The target is a DNA-binding transcriptional regulator of the ArsR family, from the Rhizobium/Agrobacterium group. Its binding site is mostly helical. A stretch near the C-terminus supplies aliphatic and aromatic side chains, leucines from earlier in the chain extend this nonpolar surface, and several charged residues lie alongside.

Target sequence: MSSSPPQGGAAEHNIEEMTGKARSASVSLKALSHETRLVILFMLAKREKTVMELEALLNLPQAVVSQHLARLRLEKLVDTRREGRLIHYAVARSEICTVVNWLQEAFCQSDC

The binder is a helical minibinder of 89 residues, and it starts as: SNEDDNRIYAIILKLLLTVVRIIFSQFKATGGGTAKQRKRWVRMLTKGIGMLDDLIAEMEKDPDKADLVVYAKAIKAEHQEVRAIIEAQ

Modelled complex:
């Protein structure tokens, strides 16, 4: 509902937490309008992951994570690779990985 | 396929555009930011320009990507303009 409290007087959230103020900016990120899908791309740019790994990292139910992954796959942003019984999700193209890593390298202020 | 390539490039370009606009919005919201923030934004924009140069060079090899090249050049110009504004602070 409301924007992130700590940024009430200055810059609001950006990619890492997406807030109410970033909601109007998300028009340009329609395919990535959910901060969760952007965070998933962020996580996958480091290495491929299973749905279970993403559930644990995001603290979200499997159905929710699977829905986001299906949307990302429909947009051709992620792809799958089978390894035995495991299904790994990865960023679909190196160009996408480059852009996501650029954002990580230059913009991130956390322990990424 | 070529259709998949065009779609992927379009998404990447839209992401690059979104990031430059977020950076400029932050610059304005903070009244120009601190010196540390400005150096970081300039570094990020410079890297974005390099990625756009690489994408443009690759896409120019394919006549079917002419519209994407025009779009990428516009995004690059916006990166360059925002970088210049921030550097002038």
């Amino acid at each position: 509902m409301s924007s992130s409290p700590p940024q009430g007087g200055a810059a609001e959230h950006n990619i890492e937490e997406m807030t109410g103020k970033a909601r109007s900016a998300s028009v340009s990120l329609k395919a990535l309008s959910h901060e969760t899908r952007l965070v998933i791309l962020f996580m996958l740019a480091k290495r491929e992951k299973t749905v279970m790994e993403l559930e644990a990292l995001l603290n979200l139910p499997q159905a929710v994570v699977s829905q986001h992954l299906a949307r990302l796959r429909l947009e051709k942003l992620v792809d799958t690779r089978r390894e035995g019984r495991l299904i790994h999700y990865a960023v679909a193209r190196s160009e996408i990985c480059t852009v996501v890593n650029w954002l990580q390298e230059a913009f991130c202020q956390s322990d990424c | 396929s070529n259709e998949d390539d065009n779609r992927i490039y379009a998404i990447i370009l839209k992401l690059l555009l979104t990031v430059v606009r977020i950076i400029f919005s932050q610059f304005k919201a903070t009244g120009g930011g601190t010196a540390k923030q400005r150096k970081r934004w300039v570094r990020m924009l410079t890297k974005g320009i390099g990625m756009l140069d690489d994408l443009i060079a690759e896409m120019e090899k394919d006549p079917d990507k002419a519209d994407l090249v025009v779009y990428a050049k516009a995004i690059k110009a916006e990166h360059q303009e925002v970088r210049a504004i921030i550097e002038a602070q």

All structures and binding effects described here are inferred by computation, and none has been observed in an experiment. Each step is made from, and compared with, the parent sequence, meaning the best design up to that point.

## Step 1: L15M

L15M, in binder helix 1, has a positive predicted effect. Leu15 rests against the target's Leu32 and Val99, whereas Met15, with the binder in a shifted position, meets Val99 and Val100. Methionine is still nonpolar but is longer and unbranched, which may let it settle more comfortably into this aliphatic patch. The mutation becomes part of the parent sequence.

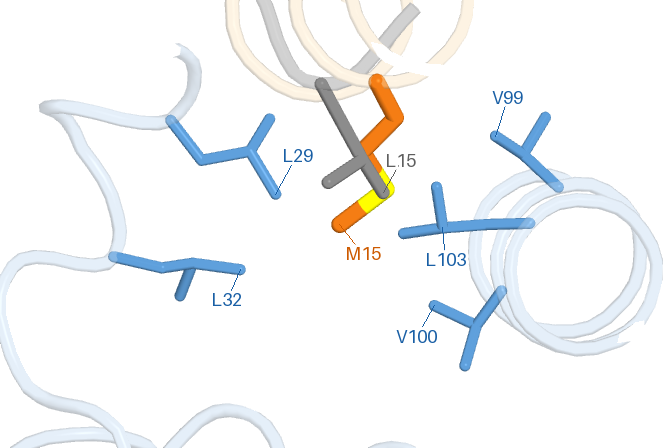
L15M with the old side chain in gray, the new one in orange, and target residues Leu29, Leu32, Val99, Val100 and Leu103 in blue. The close-ups each come from a single predicted structure, whose polar contacts are dashed; the description keeps to bonds found in a majority of the models.

## Step 2: M44G

With M44G in helix 2, predicted binding is much weaker. Met44 makes a backbone hydrogen bond to the target's Trp102 and lies against Trp102, Glu105 and Ala106. The glycine variant cannot be placed reliably on the target. Removing the side chain probably costs that packing, and glycine may also loosen the helix. Met44 stays.

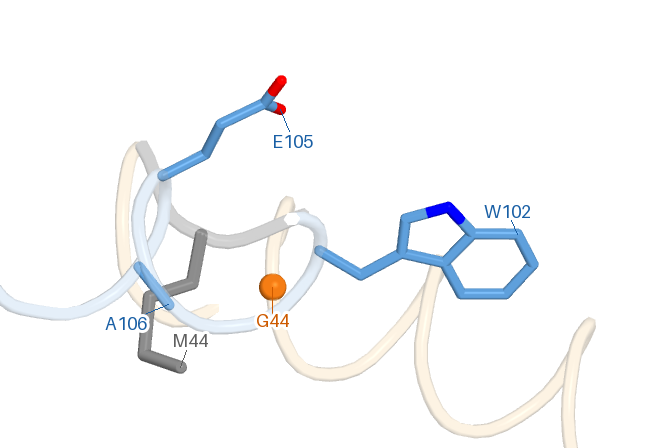
M44G beside target residues Trp102, Glu105 and Ala106.

## Step 3: L16K

The helix 1 variant L16K is expected to be a weaker binder. Leu16 contacts the target's Trp102, and Lys16 reaches both Trp102 and Val99. Contact is therefore preserved, but it brings a charged group to a nonpolar surface, where shedding water is likely to be costly. The parent sequence keeps leucine.

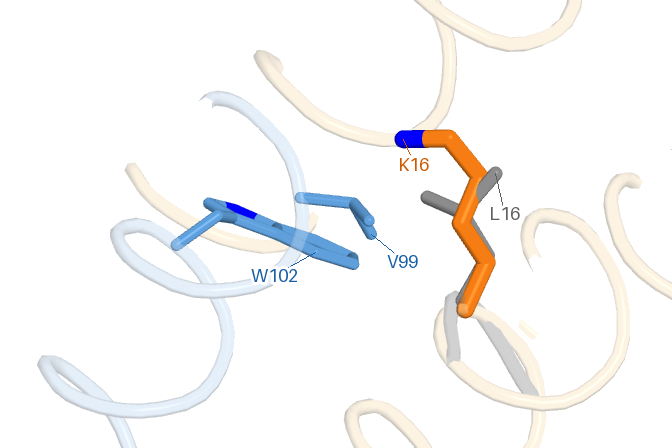
L16K with target Val99 and Trp102, the old binder superimposed on the new pose.

## Step 4: Q26S

Q26S, further along helix 1, leaves predicted binding about the same. Gln26 only grazes the target's Ala106, and Ser26 has no consistent partner. Although the binder shifts, such a marginal contact seems to contribute little. The mutation is not carried forward.

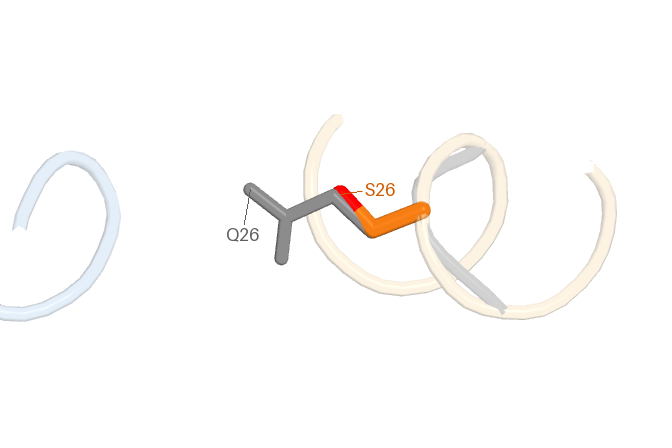
Q26S, with the old binder superimposed on the new pose and no target residue near enough to draw.

## Step 5: V19W

The predicted effect of V19W, in helix 1, is strongly negative. Val19 sits against the target's Trp102, Leu103 and Ala106, and with tryptophan in its place no dependable binding arrangement emerges. The indole ring suits a nonpolar patch chemically, but it is probably too large for the space. The variant is set aside.

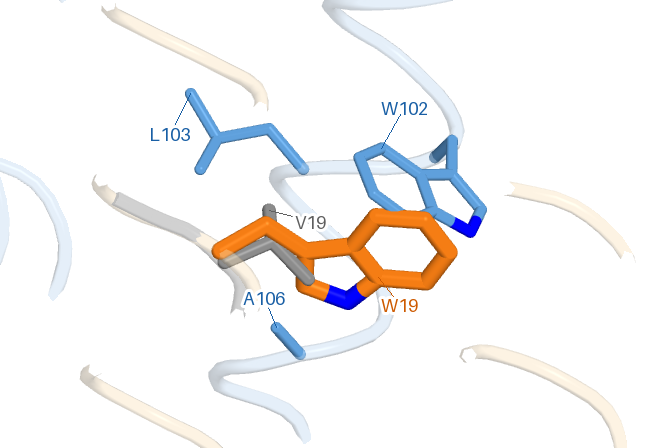
V19W superimposed on the parent's pose, with target Trp102, Leu103 and Ala106.

## Step 6: V19F and H79M

Combining V19F in helix 1 with H79M in helix 3 makes predicted binding weaker. Phe19 meets the same target residues as valine (Trp102, Leu103 and Ala106), while binder position 79 only brushes Trp102 before and after. The binder moves, possibly to accommodate the phenyl ring, though the loss cannot be assigned to either mutation alone. Neither is kept.

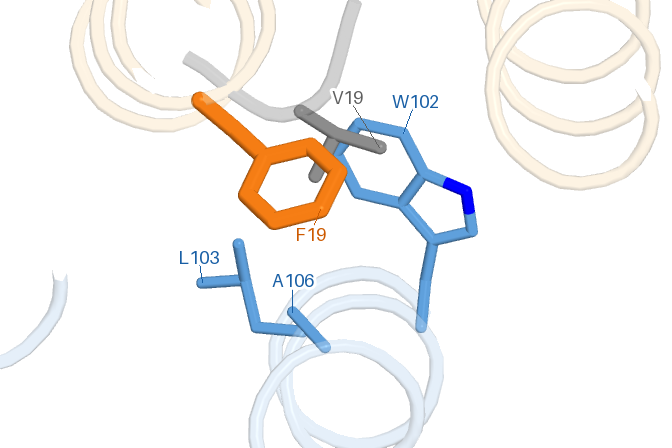
V19F among target residues Trp102, Leu103 and Ala106.

## Step 7: V19E

With V19E, the design is expected to be a much weaker binder. Valine's fit against the target's Trp102, Leu103 and Ala106 gives way to a complex too uncertain to interpret. Glutamate is both longer and charged, and burying a carboxylate among these nonpolar residues is a likely penalty. The parent sequence is unchanged.

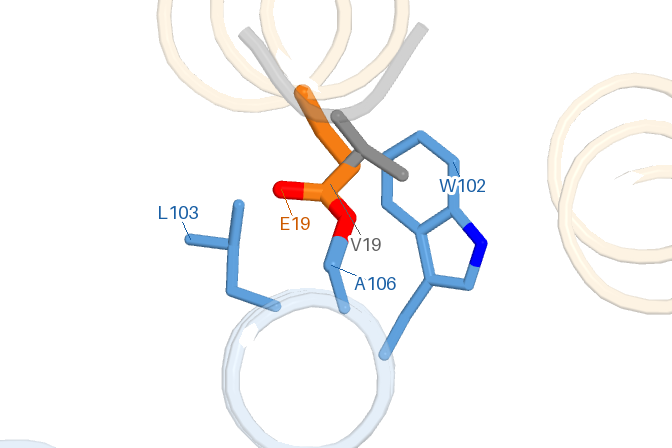
V19E next to the target's Trp102, Leu103 and Ala106.

## Step 8: D5G

D5G, near the start of helix 1, has a negative predicted effect. Asp5 forms a salt bridge with the target's Arg93, whereas Gly5 makes no lasting contact. The binder shifts, so that its Gln26 gains target Gln109 while its Ile12 loses target Glu95 and Val99. The missing charge pair, the lost packing and the flexibility of glycine could all contribute. Asp5 is retained.

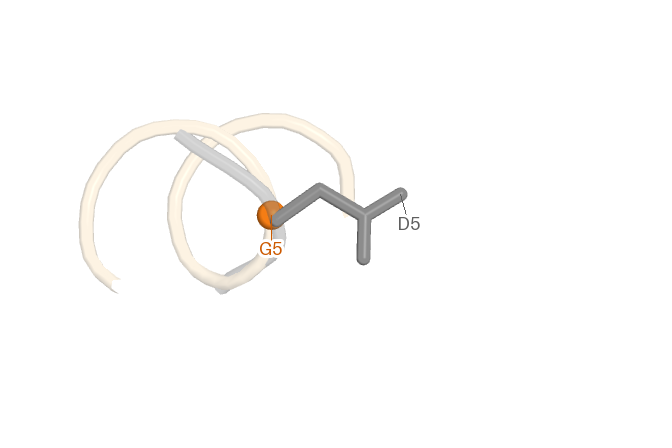
D5G, with the old binder overlaid on the new pose and no target residue within drawing range.

## Step 9: K14I

Predicted binding is much weaker with K14I in helix 1. Lys14 makes only glancing contact with the target's Leu29, and the isoleucine variant has no well-defined placement. So light a contact does not explain so large a loss. The mutation is dropped.

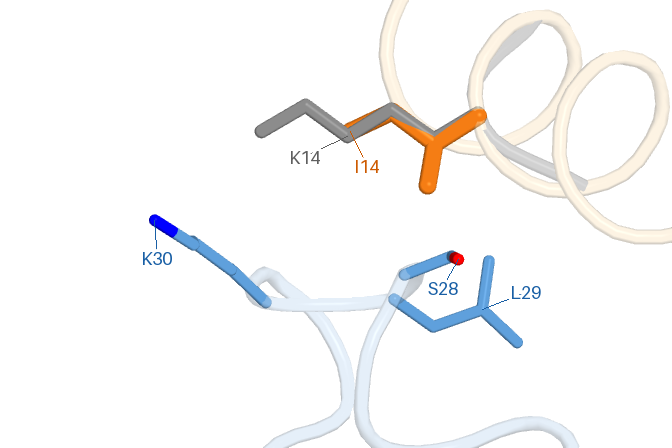
K14I overlaid on the parent's pose, with target Ser28, Leu29 and Lys30.

## Step 10: M44E

For M44E in helix 2, the predicted effect is negative. Methionine lies across the target's Trp102, Glu105 and Ala106, but the position of the glutamate variant is uncertain. A carboxylate is a poor substitute for a nonpolar side chain and may be repelled by Glu105. Together with M44G, this suggests that methionine's packing matters, and Met44 remains.

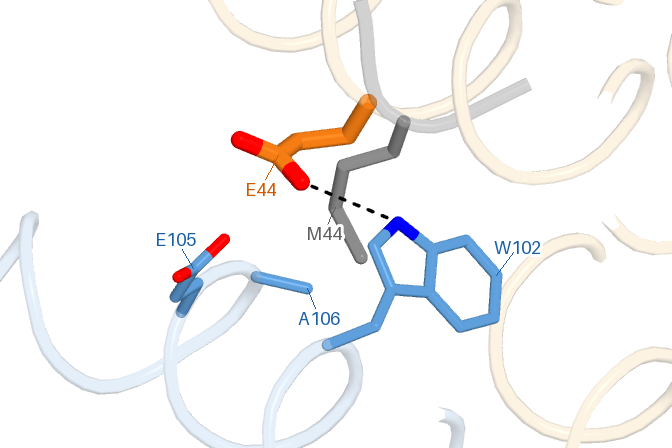
M44E with the target's Trp102, Glu105 and Ala106.

## Step 11: I8W

I8W, in helix 1, is expected to give a weaker binder. Ile8 nestles against the target's Arg93 and Ile96, whereas the tryptophan variant yields no trustworthy model of the complex. A compact aliphatic group probably fits there more easily than a broad, rigid ring. Isoleucine stays in the parent sequence.

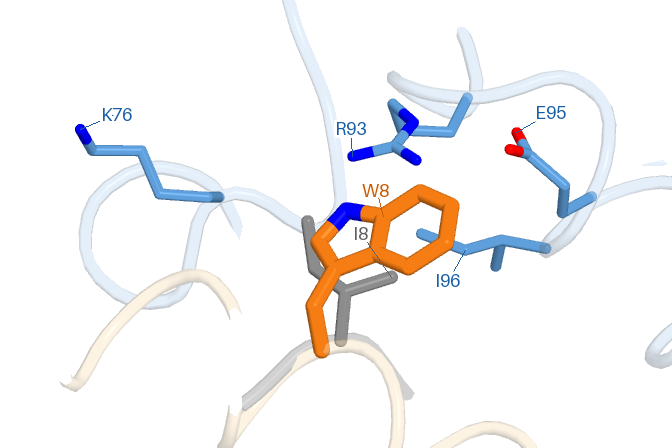
I8W superimposed on the parent's pose, with target Lys76, Arg93, Glu95 and Ile96.

## Step 12: V19G

With V19G in helix 1, predicted binding is much stronger. Val19 presses on the target's Trp102, Leu103 and Ala106, and Gly19 only skims them. Contacts appear elsewhere, however: binder Leu16 gains target Val99, and binder His79 now rests on target Trp102.

A plausible reading is that valine acts as a spacer, and that removing it lets the surrounding surfaces close up enough to outweigh glycine's usual cost in a helix. This also fits the weaker predicted binding of the variants carrying tryptophan, phenylalanine or glutamate here. V19G joins L15M in the parent sequence.

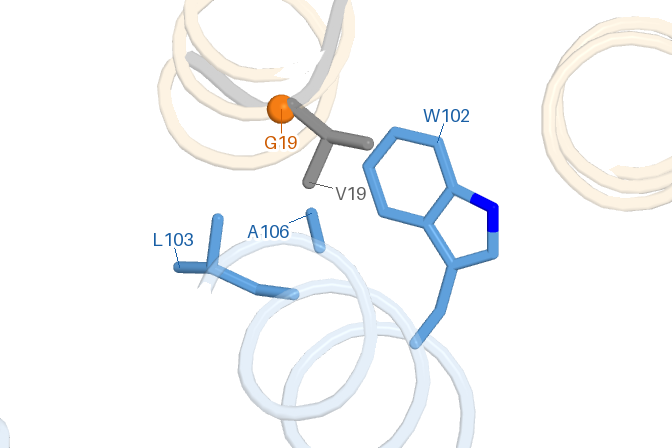
V19G with target Trp102, Leu103 and Ala106, the old binder overlaid on the new pose.

## Step 13: D5S and E78K

D5S in helix 1 and E78K in helix 3 together have a roughly neutral predicted effect. Ser5 gives up the salt bridge to the target's Arg93. Glu78 has no regular partner on the target, but Lys78 forms a salt bridge with target Glu12 and leans on target Ile15. The binder also shifts, and its Ile11 gains target Leu29. The new contacts may offset the lost one, or serine may simply be better tolerated than glycine at position 5. Neither mutation is adopted.

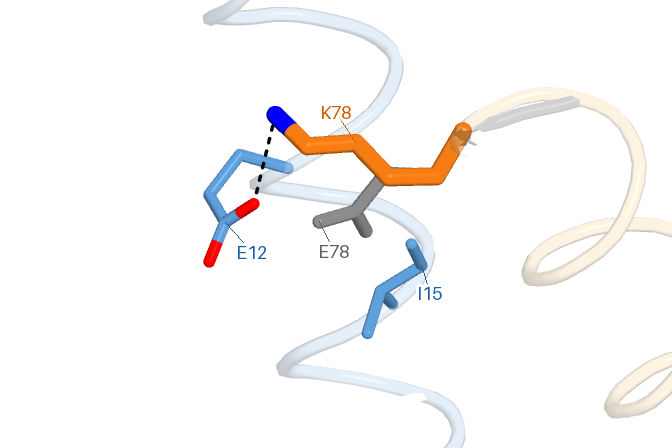
E78K with target Glu12 and Ile15, the old binder superimposed on the new pose.

## Step 14: M51I

Predicted binding is essentially unchanged by M51I in helix 2. Both side chains lie against the target's Thr98 and Trp102, so isoleucine appears to be a comparable nonpolar filler. Binder Arg40 picks up a contact with target Gln109, with no evident benefit. The parent sequence stays as it is.

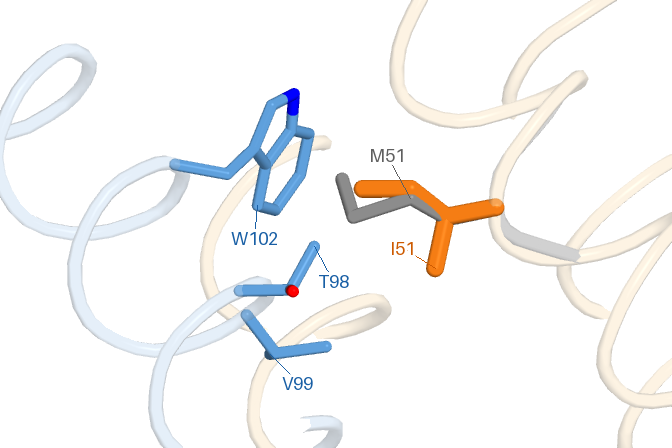
M51I with target Thr98, Val99 and Trp102, the old binder overlaid on the new pose.

## Step 15: K14D and M51I

The variant carrying K14D in helix 1 and M51I in helix 2 is expected to be a stronger binder. Lys14 has no persistent target contact in this parent, and Asp14 just reaches the target's Leu29. Ile51 keeps methionine's contacts with target Thr98 and Trp102. Elsewhere, binder Arg7 gains a salt bridge to target Glu75.

Since M51I alone is neutral, the gain probably depends on K14D, either by itself or in combination with Ile51. Its influence may be indirect, as Asp14 hardly engages the target. Both mutations enter the parent sequence.

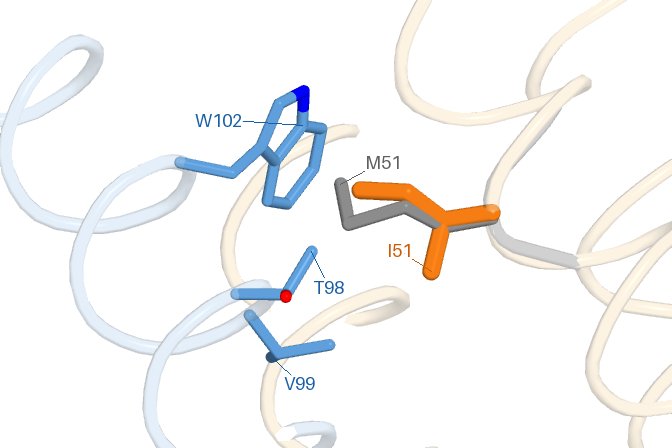
M51I in the double mutant, with target Thr98, Val99 and Trp102 and the old binder superimposed on the new pose.

## Step 16: I22A

I22A, in helix 1, makes no clear difference to predicted binding. Ile22 contacts the target's Ala106 and Phe107. Ala22 keeps only Phe107, but the binder's neighboring Ile23 takes up Ala106, which may compensate for the smaller side chain. Ile22 is retained.

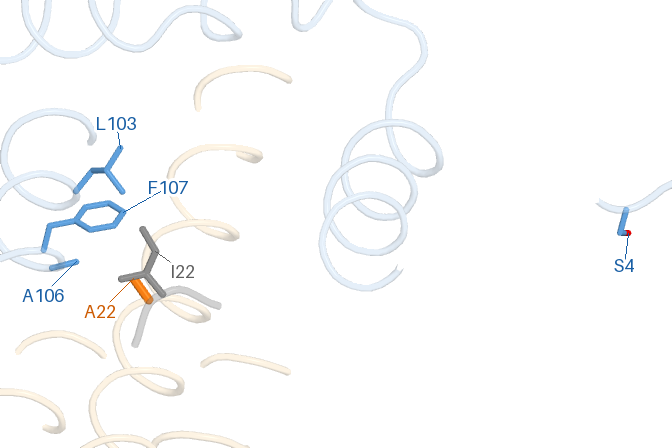
I22A with target residues Ser4, Leu103, Ala106 and Phe107.

## The resulting design

The best design overall comes from step 15 and carries K14D, L15M, V19G and M51I. Its predicted binding is much stronger than that of the starting design, and its interface is modelled with confidence.

Final sequence: SNEDDNRIYAIILDMLLTGVRIIFSQFKATGGGTAKQRKRWVRMLTKGIGILDDLIAEMEKDPDKADLVVYAKAIKAEHQEVRAIIEAQ

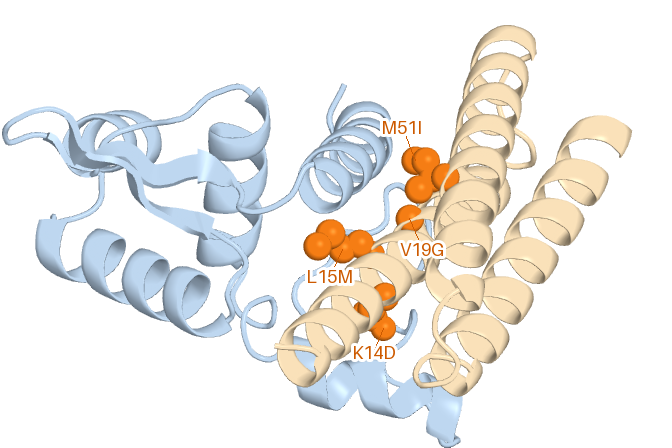
The whole final complex, with the target in pale blue, the binder in pale orange, and side chains that differ from the start as orange spheres.

## What the target wants from a binder

The predictions favor a nonpolar face on binder helix 1, formed by Ile8, Ile11, Ile12, Met15 and Leu16, that covers the target's Leu32, Leu77, Ile96, Val99, Val100, Trp102 and Leu103. Methionine is preferred to leucine at position 15. The largest gain comes from glycine at position 19, where the target seems to leave little room for a side chain.

Binder helices 2 and 3 add Met44, Lys47, Ile51 and His79 around the target's Trp102. Methionine is favored at position 44, while position 51 accepts methionine or isoleucine. Back on helix 1, Asp5 and Arg7 form salt bridges with the target's Arg93 and Glu75, respectively. Aspartate is favored at binder position 14, at least alongside Ile51, and positions 22 and 26 tolerate smaller residues.

The predictions argue against bulky aromatic rings at binder positions 8 and 19, lysine at 16, glutamate at 19 or 44, and isoleucine at 14. They also disfavor glycine at 5 or 44, so trimming a side chain appears to help only where it stands in the way of a closer fit.